# Reading an antibody interface on a YCII-related protein

The starting design is an antibody Fv modelled against a largely helical surface of a bacterial YCII-related domain-containing protein.

Target sequence: MKWCILIFFVLFLATPANGGDMKKDTTQTYVYFYFMKKKPEIIKQAAPDHAKYWMSLKLDGYKGGPFADRSGGMILFKAKSKESASMTVAGDPFVIHDLIGESWLKPWVAH

Starting design: VH: QVQLVQSGAEVKKPGASVKVSCKAFGYTFTRGAMHWVRQAPGQGLEWVGWIKTDSRETNYAQKFQGRVTMTRDTSISTAYMELSRLRSDDTAVYYCARGPDDSRIMMIWGQGTMVTVSS VL: DIQMTQSPSSVSASVGDRVTIACRASESIGIALNWYQQRPGKAPQLLIYANFFRFSGVPSRFSGSGSGTDFTLTINSLQPEDFATYYCQQPYELPVTFGGGTKLEIK

Structure prediction before any mutation:
């Protein structure tokens, strides 16, 4: 004869730590992966500002550059939240000048 | 040509409400945020709040919490700010402003809407 | 909240002068500082974003410098059309906040 009470008690002992952790500032590596619109003259003019923007941020874990074919690029950087990472990306001169086509911003767990 | 066009001037009595509209032309309305900023006569700029046009997420400055409601209608590319329980110190020009994505850079500004609150 | 303090509140200068306007944040905002120009009777217009970058159509006589908490807008060779009020703004965290403004008067 099995006791159903133990099943409910075990569920209560598995209290998740996430109930009080709605504003967790946990630094993660983010991958920003983007493709450019076909505006080569405007892109050439904006590229120095794009580089200066990312260098001026002095972000931890920063590594970035264009793809070899210059169709887009990828930037790795640490940020405390997706909200913070998204704001960082949104300030990029490439974004300001509407030069980004498709893009993704994802937290990345590297080993 | 990218443009924000606001509704006309309003005269209201204390205790009333006002709803200001801001219609966008010439760009994709559904991305980023519409900010609302006010300026009392002879004074500086004061942020009222924002609405993200895709998610309807809002954030209001503390002094307006409970009195302001920001909405939008994507079918007509229009954002709204409603301010209730008006008082004389709400007299100001109210601006809508927006920029690309979530950058909080106010790249494009409406012409402003004068709201006068007087008995 | 991040408080933004501008100085001076007003300045008088002549055409051709170099003018500087200071903006201080109550806590570090990195390079996340925007500048706006407001001519009398007009809506504000974006001048500089992310401290260093002039917006489209902004003349090269306008520049931003600084980082962290201390920022400066510089106008080299002041022109008659630069008569306006200038506001700094931090986009770094909510609520968005503006400096008190600096009114530039042409002598």
């Amino acid at each position: 004869m099995k006791w159903c009470i133990l099943i409910f008690f075990v569920l209560f002992l598995a209290t998740p730590a996430n109930g009080g952790d709605m504003k967790k500032d946990t630094t993660q590596t983010y991958v920003y992966f983007y493709f450019m619109k076909k505006k080569p003259e405007i892109i050439k003019q904006a590229a120095p500002d794009h580089a200066k923007y990312w260098m001026s941020l002095k972000l931890d874990g920063y590594k970035g550059g264009p793809f070899a074919d210059r169709s887009g690029g990828m930037i790795l950087f640490k940020a405390k939240s997706k909200e913070s990472a998204s704001m960082t990306v949104a300030g990029d001169p490439f974004v300001i000048h509407d030069l980004i086509g498709e893009s993704w911003l994802k937290p990345w767990v590297a080993h | 040509q990218v443009q924000l066009v606001q509704s006309g001037a309003e005269v209201k009595k204390p205790g009333a409400s006002v709803k200001v509209s801001c219609k966008a032309f010439g760009y994709t309305f559904t991305r980023g945020a519409m900010h609302w900023v006010r300026q009392a006569p002879g004074q500086g700029l004061e942020w009222v709040g924002w609405i993200k046009t895709d998610s309807r997420e809002t954030n209001y400055a503390q002094k307006f919490q409970g009195r302001v409601t920001m909405t939008r209608d994507t079918s007509i590319s229009t954002a709204y700010m409603e301010l209730s329980r008006l008082r004389s110190d709400d007299t100001a020009v109210y601006y809508c402003a927006r920029g690309p994505d979530d950058s909080r850079i106010m790249m494009i500004w409406g012409q402003g809407t004068m709201v006068t609150v007087s008995s | 909240d991040i408080q933004m303090t501008q100085s001076p509140s007003s300045v008088s200068a002549s055409v051709g002068d170099r003018v500087t306007i200071a903006c201080r944040a109550s806590e570090s905002i990195g390079i996340a500082l925007n500048w706006y120009q407001q001519r009398p009777g007009k809506a504000p217009q974006l001048l500089i974003y992310a401290n260093f970058f002039r917006f489209s159509g902004v003349p090269s006589r306008f520049s931003g410098s600084g980082s962290g908490t201390d920022f400066t807008l510089t106008i080299n060779s002041l022109q008659p059309e630069d008569f306006a009020t200038y506001y700094c703004q931090q986009p770094y965290e909510l609520p968005v906040t503006f400096g008190g403004g600096t009114k530039l008067e042409i002598k």

Residues are numbered sequentially along each chain, not by an antibody scheme. In CDR-L2, light F53 lies against target D49, K52, Y53 and P93, while light A50 meets target Y53 and light F52 meets target K52. Light I31 in CDR-L1 covers target Y53, S56 and L57, and framework residue light Y49 rests on target P93 and I96. From CDR-H3, heavy S103 reaches target A90.

All structures and binding effects here are computed, and confirming them would take experiments. Each step mutates the baseline, the best design so far, and is judged against it.

## CDR-L3, CDR-H3 and their neighbours

Step 1, light Y92K in CDR-L3, is predicted to diminish binding. The tyrosine only grazes target M87, yet the lysine variant cannot be placed reliably on the target. An aromatic ring may suit the methionine, but so faint a contact explains little. The tyrosine stays.

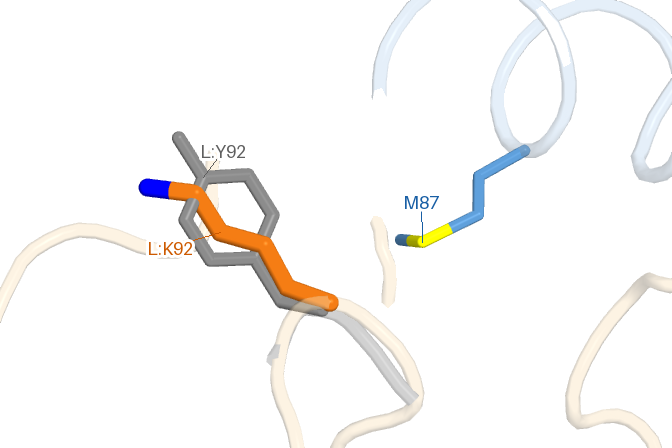
Light Y92K is laid onto the earlier pose beside target M87, with the old side chain gray, the new one orange and the target blue. Only one of the repeated predictions is pictured each time, with dashes for its possible hydrogen bonds; only those that persist from model to model count as bonds in the text.

Step 2 combines heavy S103T with light F52Y and comes out far behind in the prediction. The original residues touch target A90 and K52, respectively, while the variant has no dependable binding mode. Both mutations add bulk, a methyl group and a hydroxyl, so crowding is possible. This step cannot separate them, and neither is kept.

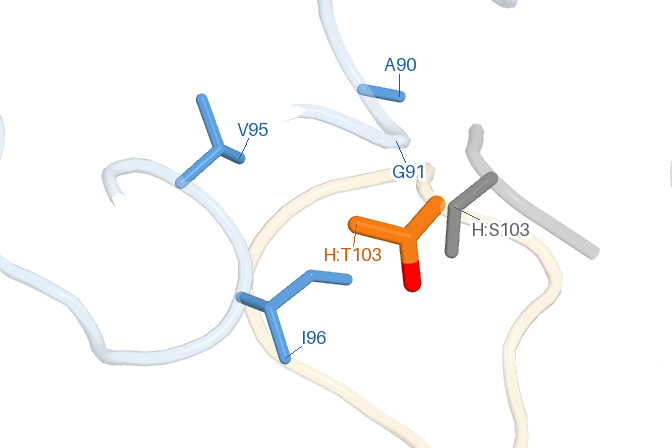
Heavy S103T is shown with target A90, G91, V95 and I96.

Step 3, light P91G in CDR-L3, is predicted to stabilize the complex. Proline and glycine both just brush target M87, so contacts do not explain the gain. Removing the proline ring frees the backbone, which may let the loop settle more comfortably. This variant becomes the baseline.

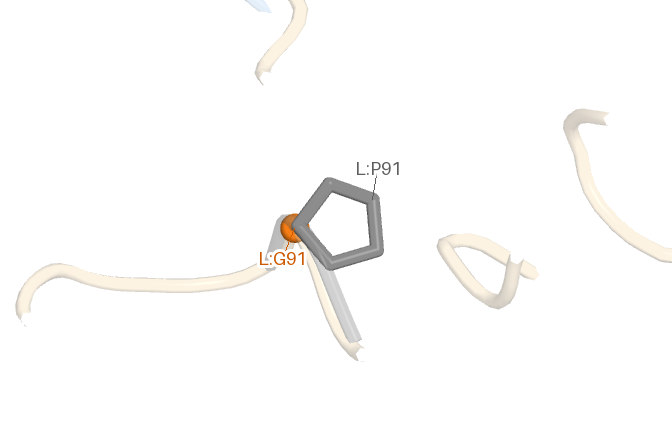
Light P91G is shown with no target residue near enough to draw.

In step 4, heavy P100S with light F53W, predicted binding is greatly reduced. In the baseline, heavy P100 of CDR-H3 sits against target V95 and I96, and light F53 against target D49, K52 and Y53. The variant's placement is uncertain. Serine offers less nonpolar surface and tryptophan needs more room, so either could be responsible. Both are dropped.

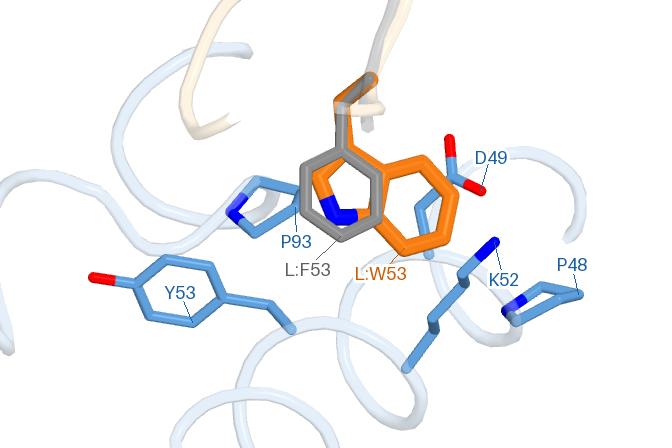
Light F53W is overlaid on the earlier pose among target P48, D49, K52, Y53 and P93.

Step 5, heavy S103R, is predicted to destabilize the complex severely. Serine fits against target A90, whereas arginine yields no convincing arrangement. A long, charged side chain probably lacks room so near the helix, and the serine is retained.

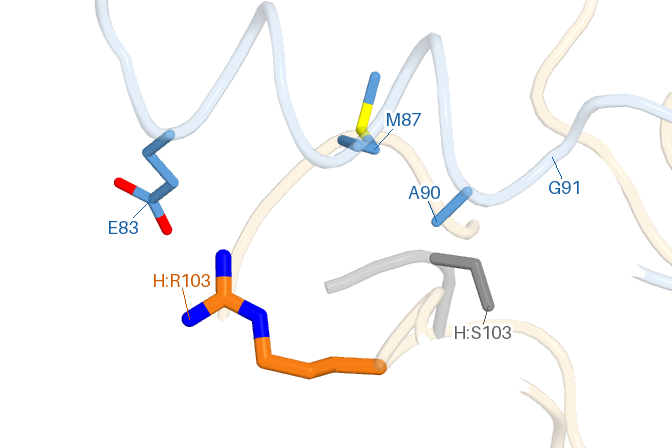
Heavy S103R is laid onto the earlier pose near target E83, M87, A90 and G91.

## The CDR1 loops and CDR-L2

Step 6 pairs heavy R31L with light I31L, and the variant is predicted to bind more weakly. Heavy R31 in CDR-H1 lies near target K37, another positive charge. Leucine removes that possible repulsion but finds no lasting contact. Light L31 still meets target S56 and L57 but loses target Y53. The lost packing may outweigh any electrostatic relief, though neither mutation is tested alone. The baseline stands.

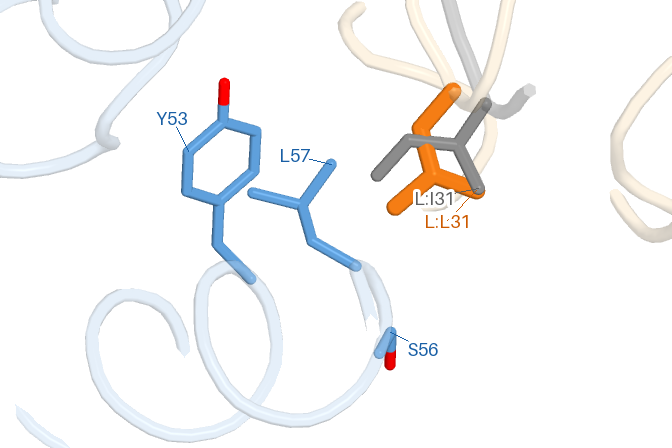
Light I31L appears with target Y53, S56 and L57.

Step 7, light F53D, is predicted to diminish binding sharply and is discarded. The phenyl ring spreads across target D49, K52 and Y53, while the aspartate variant has no trustworthy docked position. Aspartate likely costs broad packing and also brings a negative charge close to target D49.

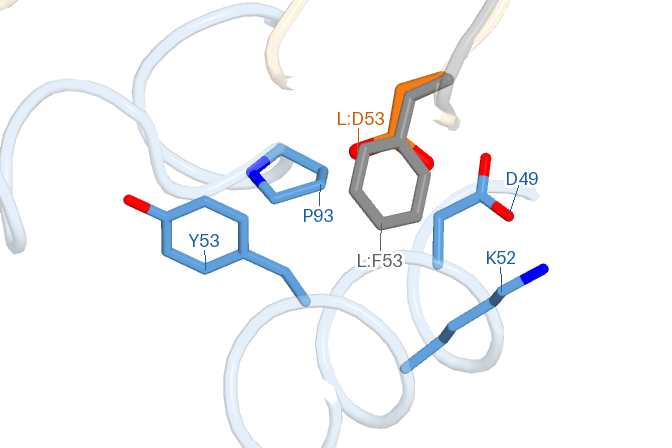
Light F53D is superimposed on the earlier pose with target D49, K52, Y53 and P93.

Step 8, light N51A in CDR-L2, comes out ahead in the prediction. Neither residue touches the target consistently, and neighbouring light F52 even loosens its contact with target S56. The contacts therefore leave the gain unexplained, although an effect on loop shape is plausible. The alanine is carried forward.

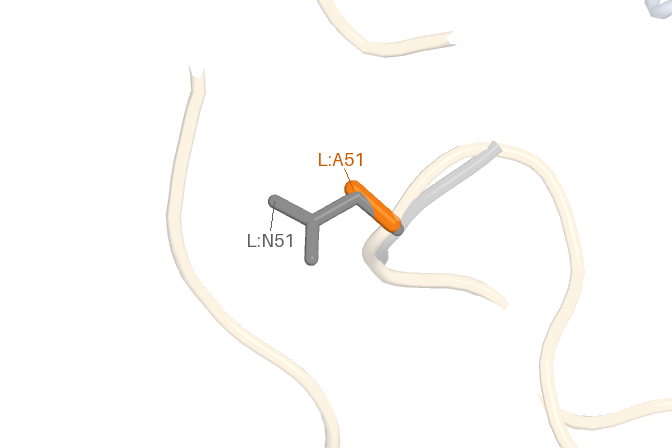
Light N51A is shown with no target residue within drawing range.

## The light framework and CDR-H3

With step 9, light Y49F, predicted binding is greatly reduced. The framework tyrosine lies on target P93 and I96, and removing just its hydroxyl leaves the complex poorly defined. This suggests that the position needs a hydrogen-bonding group as well as a ring. The tyrosine remains.

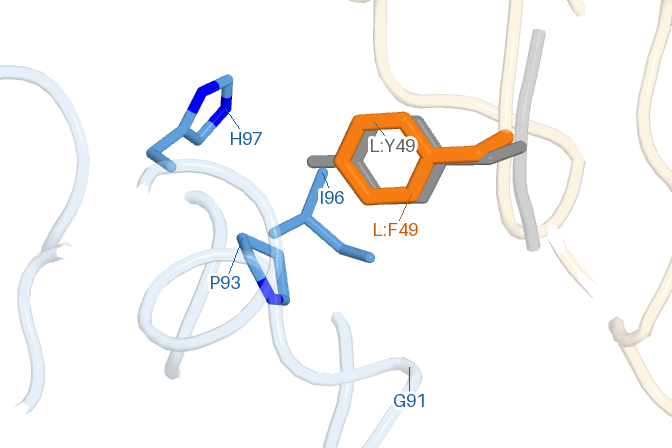
Light Y49F is shown beside target G91, P93, I96 and H97.

Step 10, heavy D101G in CDR-H3, is predicted to boost binding. Neither aspartate nor glycine holds a persistent target contact, so the cause seems indirect. Shedding a negative charge or allowing a tighter turn could help the loop fit. The glycine joins the baseline.

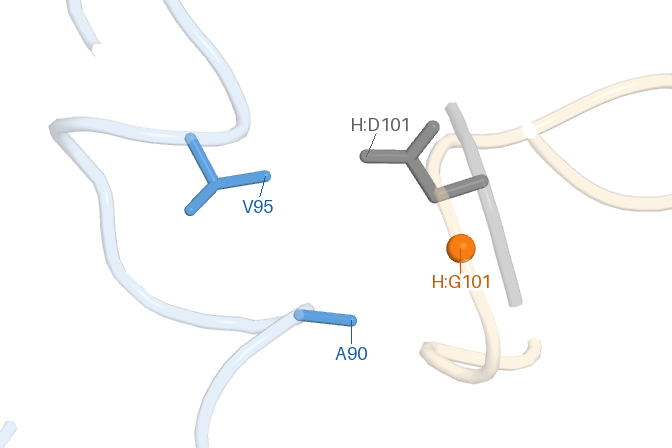
Heavy D101G appears near target A90 and V95.

Step 11, light Y49D, comes out far behind in the prediction and is set aside. The ring that covers target P93 and I96 is gone, and no reliable placement emerges. A short, charged side chain is probably a poor partner for these nonpolar residues. Together with step 9, this implies that neither a ring nor polarity is enough alone.

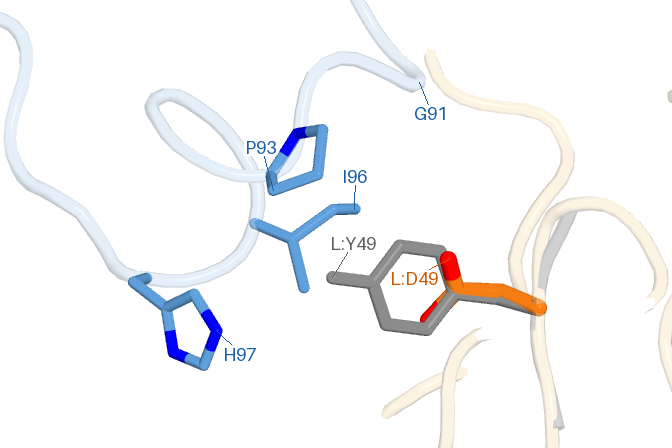
Light Y49D is overlaid on the earlier pose beside target G91, P93, I96 and H97.

Step 12 makes heavy D102N/M107T in CDR-H3, and the variant is predicted to bind more tightly. Local contacts actually thin out. Heavy D102 rests on target S86 and M87, whereas the asparagine only skims target A90. The threonine keeps just a trace of the methionine's contact with target I96.

Elsewhere, however, heavy R31 gains hydrogen bonds to the backbone of target I100 and G101, and heavy R98 forms a salt bridge with target D98. The pair may let the heavy chain settle toward this target loop. Both mutations enter the baseline, with their separate contributions unknown.

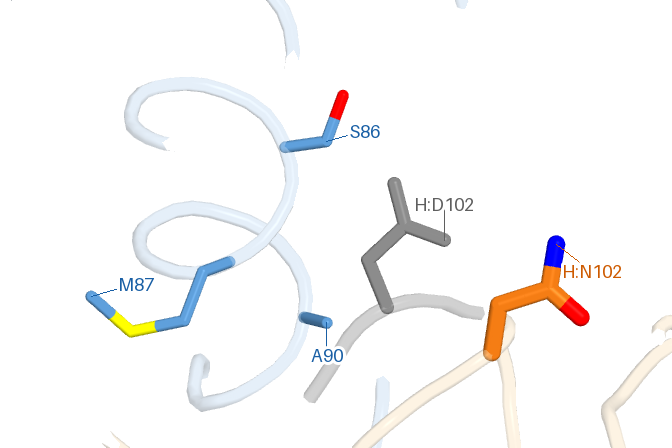
Heavy D102N is shown with target S86, M87 and A90.

## CDR-H3 and the light-chain aromatics

Step 13, heavy G101S with light F53P, is predicted to destabilize the complex. Where glycine lightly touches target A90 and V95, serine sits against A90 and hydrogen-bonds to its backbone. Proline keeps target D49 but gives up target K52 and Y53, although light F52 picks up Y53. The hydrogen bonds of heavy R31 and the salt bridge of heavy R98 also disappear. These losses apparently outweigh the gains, and the pair is rejected.

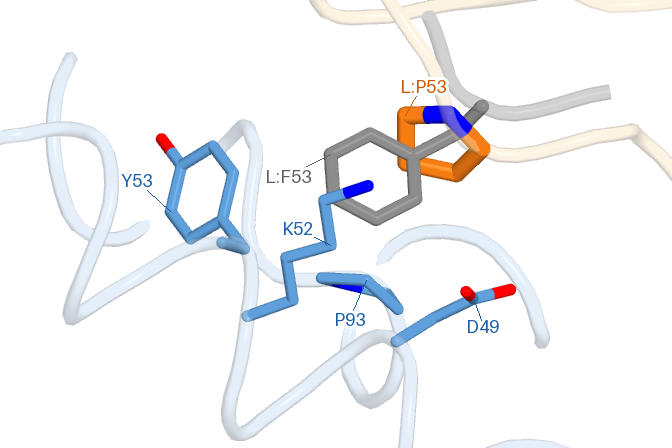
Light F53P appears among target D49, K52, Y53 and P93.

The step 14 variant, heavy S103I, is predicted to bind far more weakly. By now the baseline serine hydrogen-bonds to the backbone of target A90. Isoleucine spreads over target M87, A90 and G91 but cannot make that bond. Heavy N102 gains hydrogen bonds to target E83, S86 and M87, while heavy R31 loses its own to the target loop. Serine stays, and all the replacements tried are consistent with a site that needs a small hydrogen-bond donor.

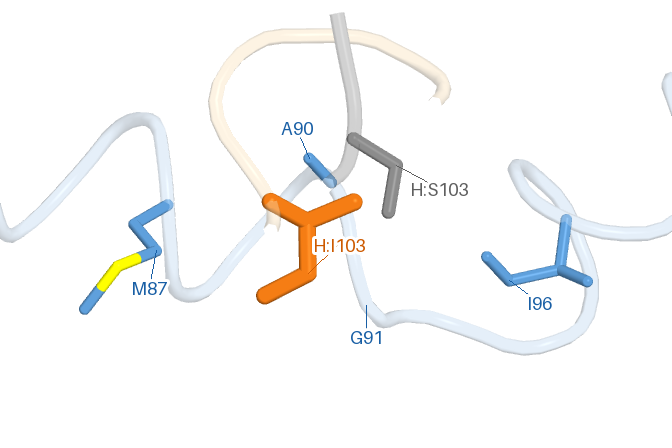
Heavy S103I is shown against target M87, A90, G91 and I96.

In step 15, heavy T107F, predicted binding is reduced. Phenylalanine meets target I96 more fully than threonine does, heavy P100 gains target V95, and heavy N102 engages target E83 and S86. Yet heavy R31 again loses its backbone hydrogen bonds. Added bulk may shift the heavy chain away from that loop, which would also fit the earlier gain when methionine is replaced. Threonine is kept.

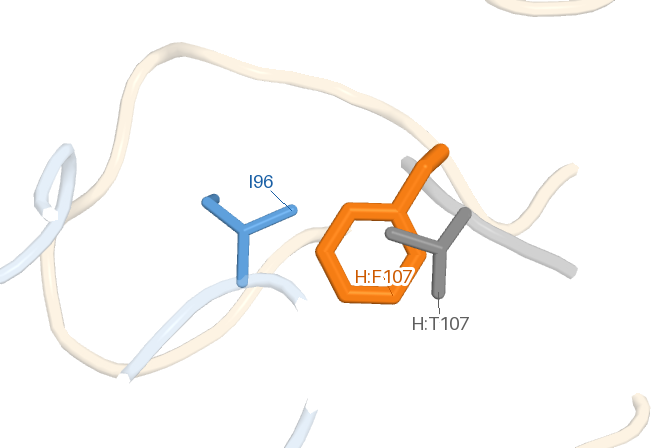
Heavy T107F is shown next to target I96.

Step 16, light F55I/G91K, is predicted to diminish binding steeply. Light F55 in CDR-L2 covers target I96 and H97, while isoleucine scarcely reaches I96. Lysine, like the glycine before it, only grazes target M87. Heavy N102 gains hydrogen bonds to target E83 and S86 as heavy R31 loses its own. Lost aromatic packing or a less flexible CDR-L3 could be the cause, and neither mutation is adopted.

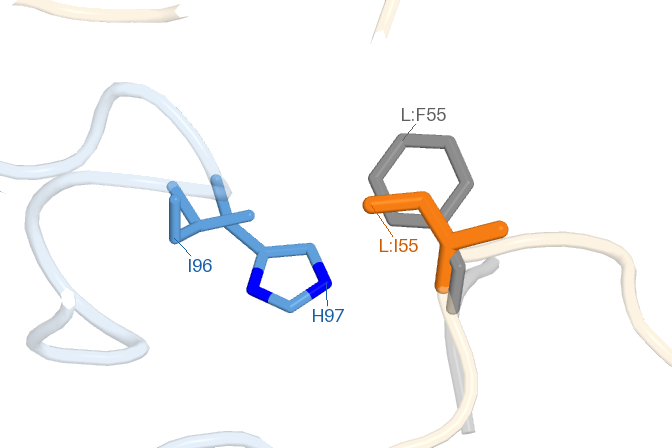
Light F55I appears with target I96 and H97.

After step 17, light F52Y/Y92R, predicted binding is essentially unchanged, so the baseline holds. Either ring at light position 52 just brushes target K52 and S56, and arginine makes less contact with target M87 than light Y92 now does. This tolerance hints that heavy S103T drives the loss in step 2, and that positive charge alone does not explain step 1, although the baselines differ.

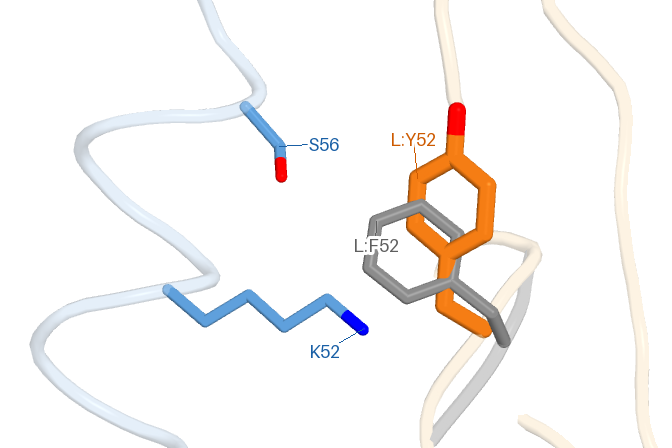
Light F52Y is shown beside target K52 and S56.

## The whole interface

The best design comes from step 12 and carries heavy D101G/D102N/M107T and light N51A/P91G. It comes out far ahead of the start in the prediction, with a confidently modelled interface.

Final design: VH: QVQLVQSGAEVKKPGASVKVSCKAFGYTFTRGAMHWVRQAPGQGLEWVGWIKTDSRETNYAQKFQGRVTMTRDTSISTAYMELSRLRSDDTAVYYCARGPGNSRIMTIWGQGTMVTVSS VL: DIQMTQSPSSVSASVGDRVTIACRASESIGIALNWYQQRPGKAPQLLIYAAFFRFSGVPSRFSGSGSGTDFTLTINSLQPEDFATYYCQQGYELPVTFGGGTKLEIK

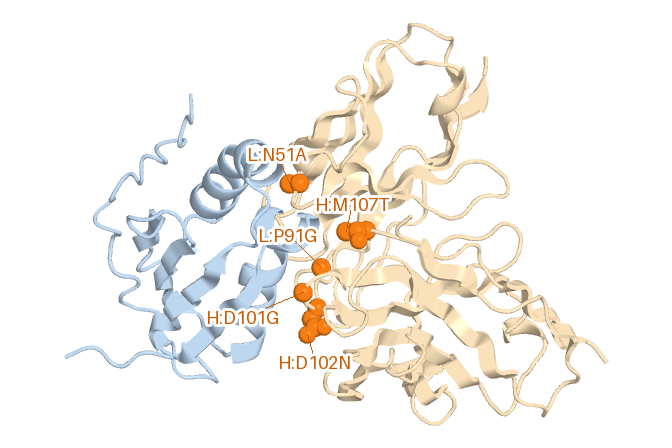
The final complex is shown with the target pale blue, the binder pale orange and side chains that differ from the start as orange spheres.

Against this target, the predictions favor aromatic and nonpolar side chains along the helices. Light F53, A50 and I31 gather around target Y53. Light Y49 and F55 join heavy P100 and I105 around target I96, with light Y49 and light S56 hydrogen-bonding to target H97. Light Y92 and heavy R104 lie against target M87.

They also favor well-placed polar groups: a small serine at heavy 103 for the backbone of target A90, heavy R31 for the backbone of target I100 and G101 despite nearby target K37, and heavy R98 and R104 for salt bridges with target D98 and E83. Small or uncharged residues are preferred at light 51 and 91 and heavy 101, 102 and 107, where direct contact is slight or absent.

The predictions argue against enlarging heavy S103, removing the hydroxyl of light Y49, or putting aspartate in place of light Y49 or F53. They also disfavor extra local packing when it comes at the cost of heavy R31's hydrogen bonds to the target loop.